# A minibinder at the strand edges of an endonuclease/exonuclease/phosphatase domain

The starting design was a 65-residue minibinder set against an endonuclease/exonuclease/phosphatase domain-containing protein from Bilateria. Its first strand paired with a target strand, its second strand and a helix lay along another, and residues near its C-terminus rested on a target helix.

Target sequence: MSVYSPTNVALIEEVERFYDDLRTAIHHVPAHNFMIILGDFNARLGPEDAPFTYHTNTNRNGEHLAALLMEHELLAANTLFRKRMGKRWTFQDRATSMQRQLDYILVRRKWRKSILNAESYSTFDSVGSDHRVVAARLRLSLRVPKSAPRAGKPSREALNSRPTTQRR

Starting binder: MKSIFIIDIPSKNKDKDIIITKKEIEELLKASPKKAKEIAKKIAKKNGIDAKFYKLKDKKLKLLR

The two are predicted to dock like this:
């Protein structure tokens, strides 16, 4: 019985390589630009790593994602809103009916106020797919203030993340 | 691992209301590279933005538009 077969080592290295490539891609996007990363991360986040999650704990793949979020000051948008549990999961195993949250929309923390909503929909993303659609509603409008930016509790990061330099 | 998309929206697009709908995300997630390129064009045109769409696949970041 072997804990580290050649196949297991290849899978570990593939996951690590994926996140290294993603980190490189993030560095190519200018820091002041609005960036949206979306897709299937095959990763579970728990409450220790995101505010409103489907799962009760972060799994091993989720530790990689959580590290990426922390390191690059990113948020998983579809964990930012208190949705019913049935609106959080993104994947359902056809054989077992097990439900998981594996798909995420990542955005920069400084753009948190631009994210108006994010959730998974009950519609699957294609015939034969076991993944739901995840979507976000975004407003990239920083010149006309909404009431929230004027009166909200300040966060140094949130204040520094205002992308507009326009004078008022 | 399935396809990951990166949408890079330069700061010159400030003061835009950007909506990426459920259908558009669904189409991007399941589309071939050619179809994903066409969907990216439609999203950019609809929102009146100048944005770069990338697909991360097979360790490569591929520009779609």
């Amino acid at each position: 019985m072997s804990v580290y077969s050649p196949t297991n080592v290849a899978l570990i290295e593939e996951v690590e390589r994926f996140y290294d490539d993603l980190r490189t891609a993030i560095h190519h996007v200018p820091a002041h630009n609005f960036m949206i990363i979306l897709g299937d991360f095959n990763a579970r986040l728990g409450p220790e790593d995101a505010p409103f999650t489907y799962h009760t704990n972060t799994n091993r793949n989720g530790e990689h994602l959580a590290a990426l979020l922390m390191e690059h000051e990113l948020l998983a948008a579809n964990t930012l809103f208190r949705k019913r549990m049935g609106k959080r999961w993104t994947f359902q195993d056809r054989a077992t009916s097990m439900q998981r949250q594996l798909d995420y929309i990542l955005v920069r923390r400084k753009w948190r106020k631009s994210i108006l909503n994010a959730e998974s929909y009950s519609t699957f993303d294609s015939v034969g797919s076991d993944h739901r659609v995840v979507a976000a509603r975004l407003r990239l409008s920083l010149r006309v203030p909404k009431s929230a930016p004027r009166a909200g509790k300040p966060s140094r990061e949130a204040l520094n993340s205002r992308p507009t330099t326009q004078r008022r | 691992m399935k396809s990951i998309f990166i949408i890079d929206i330069p700061s010159k697009n400030k003061d835009k209301d950007i909506i990426i709908t459920k259908k558009e995300i669904e189409e991007l997630l399941k589309a071939s590279p050619k179809k994903a390129k066409e969907i990216a064009k439609k999203i950019a045109k609809k929102n009146g933005i100048d944005a770069k769409f990338y697909k991360l696949k097979d360790k490569k970041l591929k520009l779609l538009r």

All structures and outcomes here are computed predictions, untested by experiment.

## The binder's loops and second strand

The first mutant combined P to H at position 10, I to Y at 20 and K to W at 59. Binder P10 had grazed target N33, I20 had grazed target I36 and A136, and K59 had lain against the like-charged target R17. With these replacements, the binder was predicted to bind worse. No reliable pose emerged, so the added bulk could not be faulted at any one site.

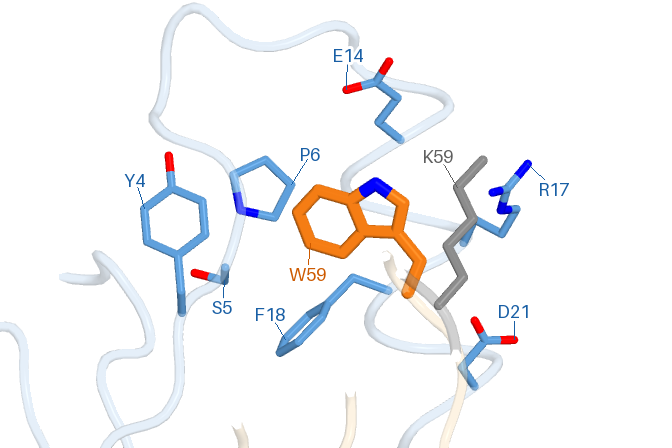
K to W at position 59 near target R17 and D21, with the old side chain gray, the new one orange and target residues blue. Throughout, dashed lines are the polar contacts of just the one model drawn; the discussion ignores those that don't recur across predictions.

Next came K to R at position 14, which had brushed target L140, and D to A at 17, which had formed a salt bridge with target R139. The predicted effect on binding was detrimental. The pose was again uncertain; losing the salt bridge was a plausible but unisolated cause.

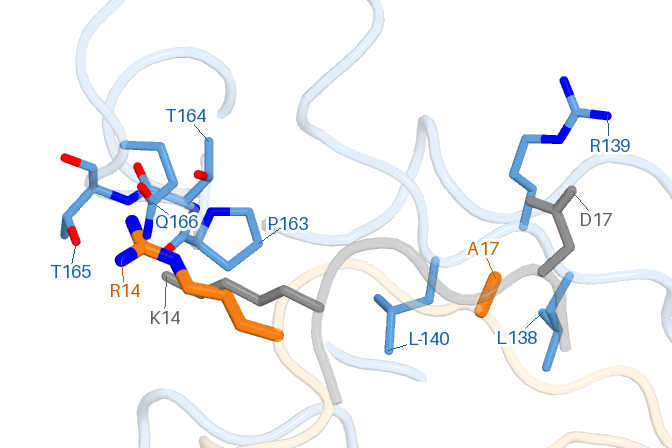
K to R at position 14 and D to A at 17, laid onto the earlier pose, near target L138, R139 and L140.

Another mutant carried S to T at position 11, I to V at 19 and L to Q at 56. Binder S11 had made a backbone hydrogen bond to target N33, I19 had skimmed target R137 and L138, and L56 had touched target L22. Afterward, predicted affinity was about level with the running best, which stayed unchanged. T11 reached target W111 while V19 and Q56 held no lasting contact, so gains and losses may have cancelled.

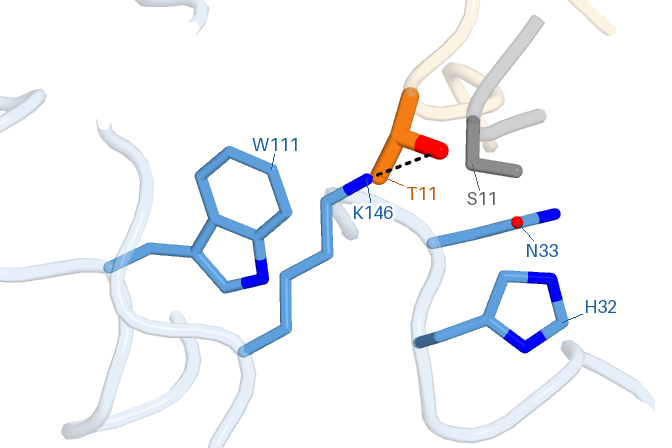
S to T at position 11, with target H32, N33 and W111.

## The binder's helix and the paired strands

K to A at position 22 shortened a side chain that had lain across target Y121, V133 and A135. Carrying it, the modelled complex appeared more stable, and this became the running best. A22 still touched target Y121 and V133, and binder K14 gained target L142. A small residue probably fitted this largely nonpolar patch more easily than a long, charged one.

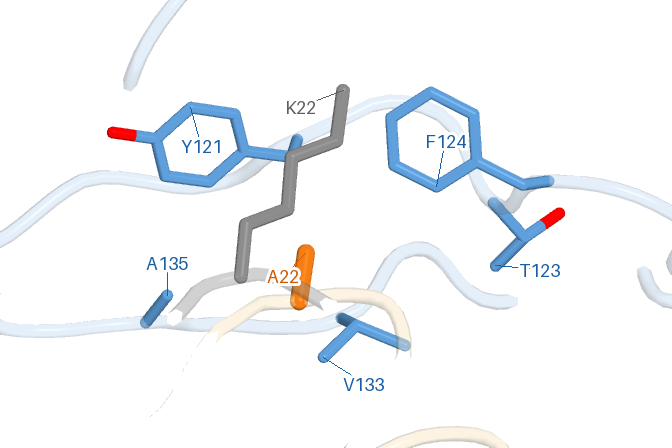
K to A at position 22, with target Y121, V133 and A135.

P to Y at position 10, D to S at 15 and I to A at 18 came together. Binder P10 had grazed target N33, D15 had skirted target L140, S141 and R143, and I18 had paired with target L138 while touching it and L140. This mutant's predicted affinity decreased. Y10 and S15 made only glancing contacts, and A18 switched its backbone pairing to target L140. Alanine may have covered the leucines too thinly, though the other replacements could also have contributed.

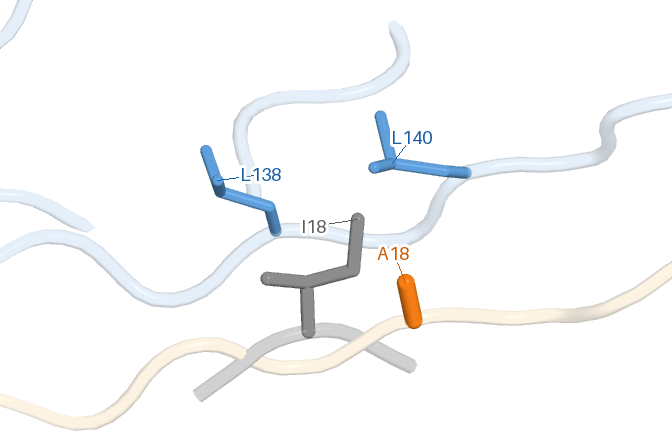
I to A at position 18, with target L138 and L140.

F to L at position 5 altered a residue that met target L38 through both backbone and side chain. Predicted binding rose, giving a new running best. L5 kept both interactions and some contacts elsewhere disappeared, so the contacts did not explain the gain.

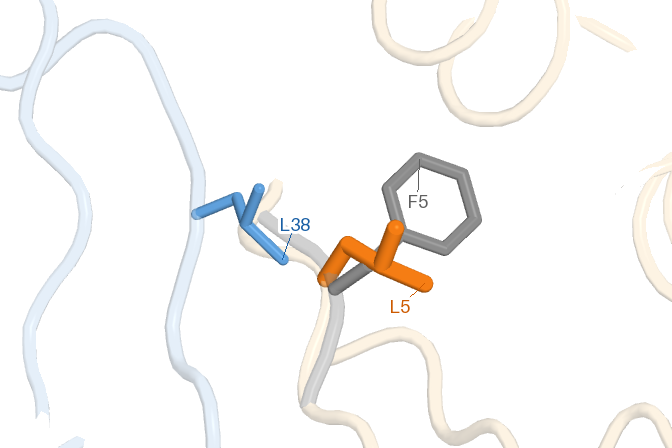
F to L at position 5, beside target L38.

The next mutant had S to E at position 11, by now without a steady partner, and I to V at 18, which rested on target L138. With both in place, the binder was expected to bind better, and both were kept. E11 met target H32, V18 lay against target L140, and binder K14 regained target L142. Either replacement could have been responsible.

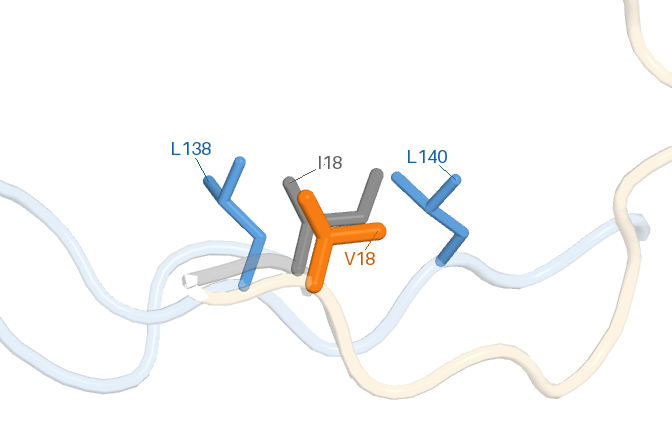
I to V at position 18, with the old binder laid onto the new pose, beside target L138 and L140.

P to N at position 10 changed a loop residue that only brushed target N33. The computed effect on binding was unfavorable. N10 made the same faint contact, which suggested that proline mattered for holding the loop's shape.

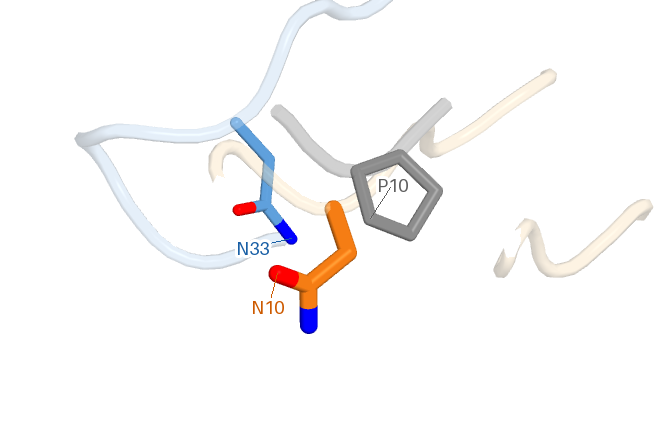
P to N at position 10, near target N33.

## The face toward the target's helix

I to W at position 6 enlarged a side chain that had sat against target I37. After this replacement, the binder showed a large predicted loss in affinity. No dependable pose was found, perhaps because tryptophan could not fit between the target's strand and helix.

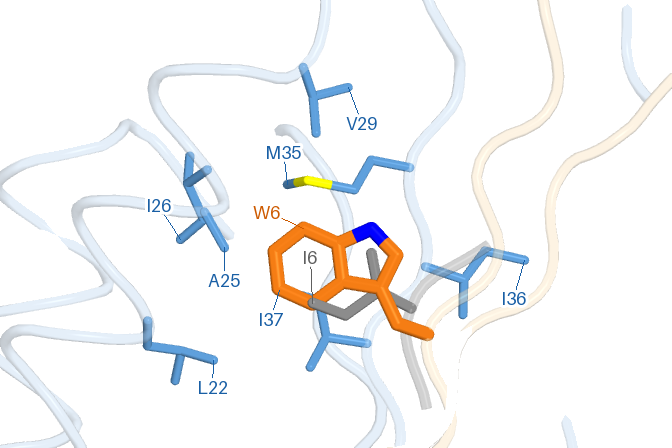
I to W at position 6, among target L22, A25, V29, M35 and I37.

L to Q at position 61 replaced a leucine touching target A25 and H28. The modelled complex appeared less stable than the running best. Q61 kept A25 but lost H28, and binder K59 left target D21. A polar amide was probably a poorer cover for this stretch of helix.

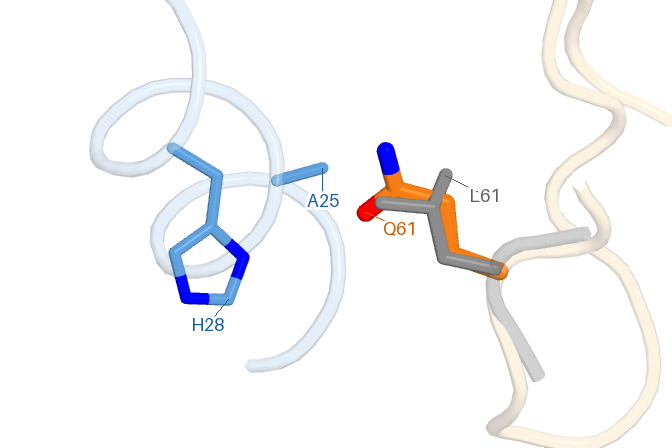
L to Q at position 61, with target A25 and H28.

L to M at position 5 was paired with K to E at 59. Binder L5 had bonded to and leaned on target L38, while K59 had touched target D21 near R17. The mutant's computed affinity fell. M5 retained its contacts, but binder I7 lost target L38. E59 formed a salt bridge with target R17 yet sat near the negative D21, so the charge reversal may merely have traded one repulsion for another.

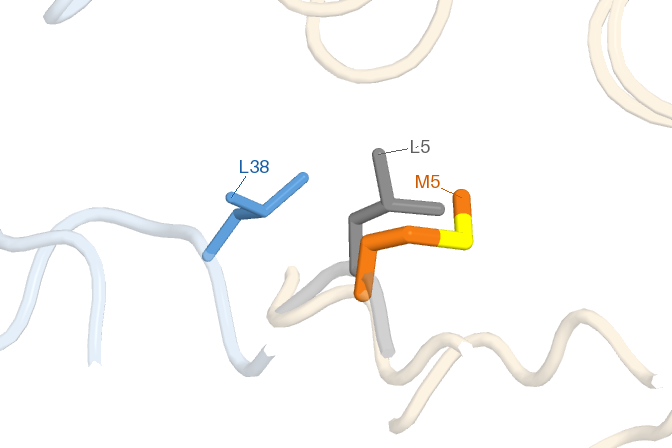
L to M at position 5, beside target L38.

## Along the two strand edges

I to L at position 20 reshaped a residue that had scarcely reached target A136. Predicted binding strengthened, and the mutant became the running best. L20 nestled against target I36 and made a backbone hydrogen bond with A136. Moving the side chain's branch outward probably let the strands close together.

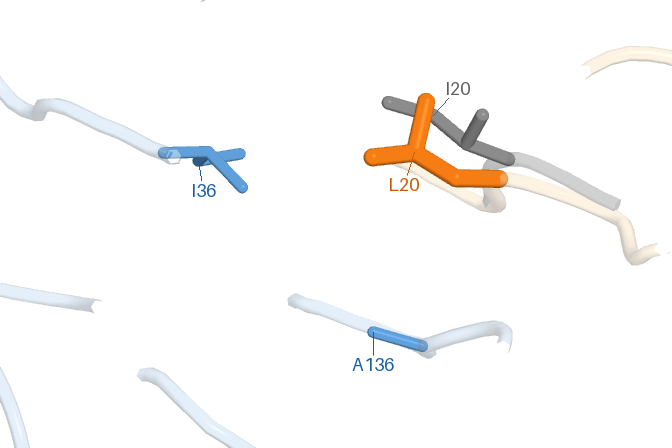
I to L at position 20, with target I36 and A136.

S to P at position 3, D to G at 15 and A to S at 22 followed. Binder S3 had grazed target G39, D15 had paired with the backbone of target L140, and A22 had touched target Y121 and V133. With these replacements, the binder was predicted to bind better, and all were carried forward. P3 had no steady partner and G15 kept the pairing. S22 hydrogen-bonded to target D125 and the backbones of R132 and V134. Serine plausibly stayed small while adding a useful hydroxyl, though its share was not isolated.

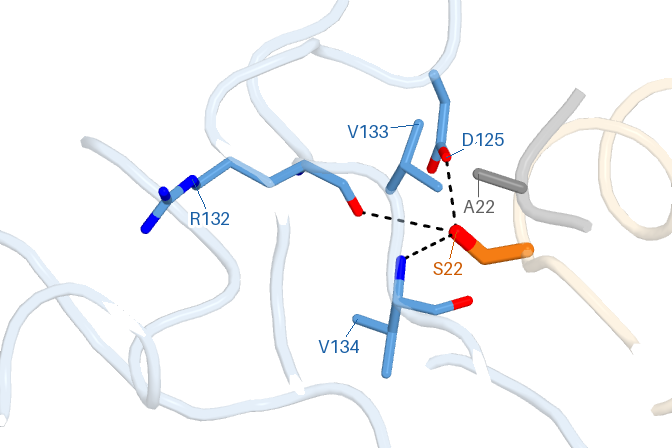
A to S at position 22, with the old binder laid onto the new pose, beside target D125, R132 and V134.

Another mutant combined M to N at position 1, K to M at 2 and I to N at 6. Binder M1 had contacted target E14 and F18, K2 had formed a salt bridge with target D40, and I6 had lain against target M35 and I37. The predicted effect was severely detrimental. N1 lost its hold, M2 touched target F18, D40 and F41 without the bridge, and N6 only skimmed the strand. Binder L5 also lost its pairing with target L38, suggesting that these replacements together loosened the first strand.

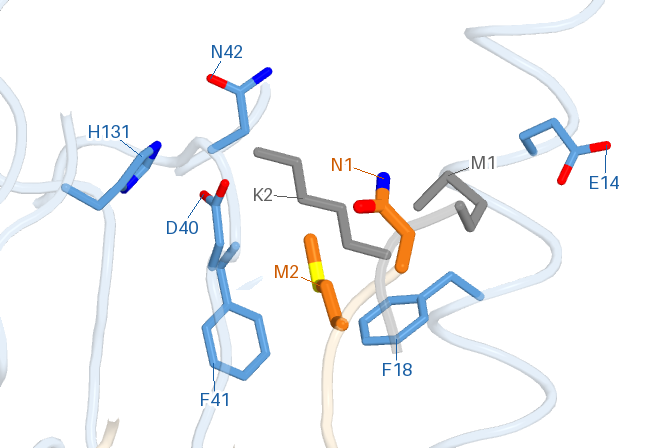
K to M at position 2 and M to N at 1, near target E14, F18, D40 and F41.

V to I at position 18 restored the original residue where valine had paired with target L138 and touched L138 and L140. Afterward, predicted affinity roughly matched the running best, so valine stayed. I18 made the same contacts, suggesting that either branched side chain served.

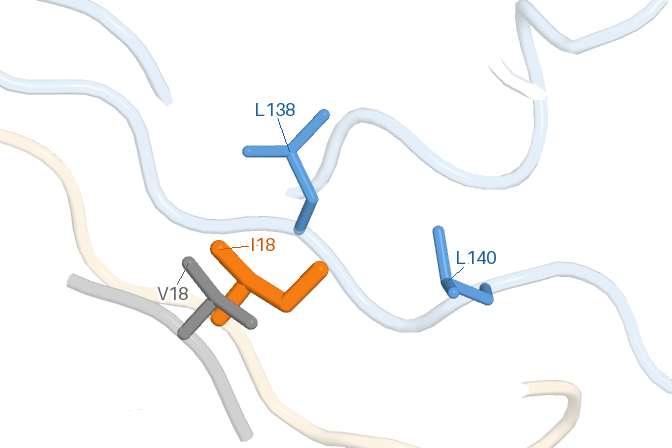
V to I at position 18, with target L138 and L140.

G to S at position 15 added a side chain where the backbone had bonded to target L140. The modelled complex appeared less stable. S15 lost that bond and only brushed target R139 and S141, while binder S22 lost its bond to target D125. Glycine may have eased the backbone geometry for pairing, although aspartate had also managed that bond.

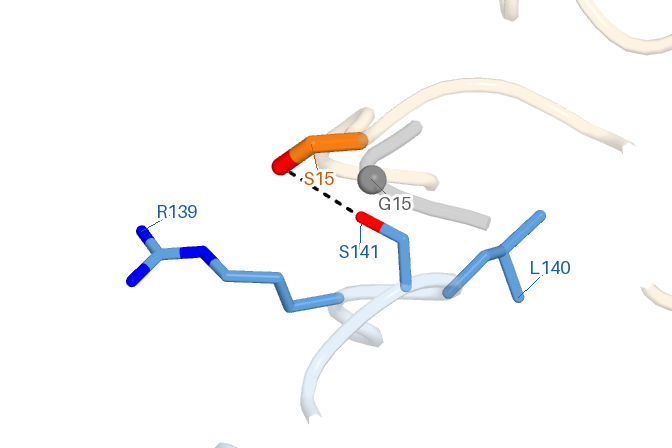
G to S at position 15, near target R139, L140 and S141.

D to H at position 8 changed a residue that touched target V29 and hydrogen-bonded to N33. This mutant's predicted affinity dropped sharply. H8 kept both interactions, so local contacts did not explain the size of the loss. Binder L5, P10 and S22 lost contacts, hinting that the larger ring shifted the fit.

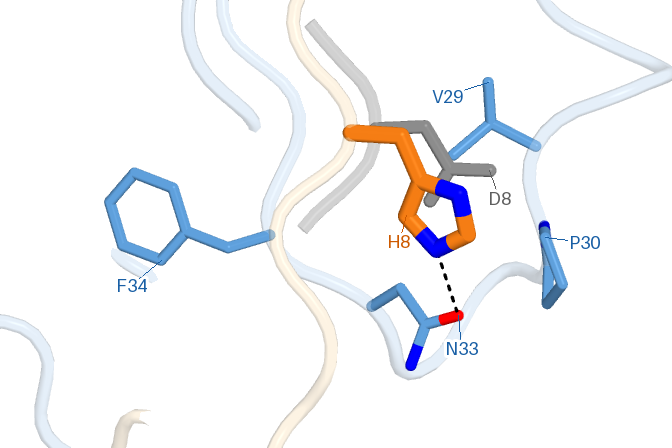
D to H at position 8, with target V29 and N33.

## The whole interface

The best design overall carried P3, L5, E11, G15, V18, L20 and S22. It had a confidently modelled interface and was predicted to bind far better than the start.

Final binder: MKPILIIDIPEKNKGKDVILTSKEIEELLKASPKKAKEIAKKIAKKNGIDAKFYKLKDKKLKLLR

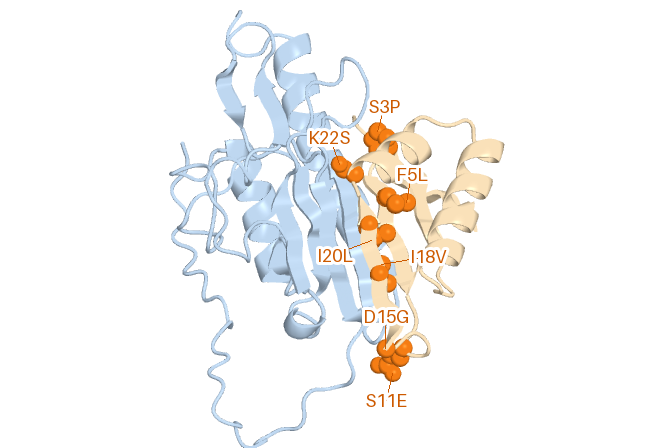
The final complex, with the target pale blue, the binder pale orange and side chains that differ from the start as orange spheres.

The predictions favored backbone pairing along both target strands: binder positions 5, 7 and 9 with target L38, I36 and F34, and positions 15 to 22 along target L140 to V134. Medium aliphatic side chains suited these edges, with leucine at binder positions 5 and 20, isoleucine at 6, and valine or isoleucine at 18. Binder position 22 favored a small residue, and 61 favored leucine against the target helix. Binder D8, P10 and G15 were worth keeping. The salt bridges from binder K2 to target D40 and binder D17 to target R139 also looked useful, though neither was tested alone.

The predictions argued most strongly against tryptophan at binder position 6, histidine at 8, and the combined replacement of 1, 2 and 6. They also disfavored asparagine at 10, serine at 15, a long charged side chain at 22 and glutamine at 61.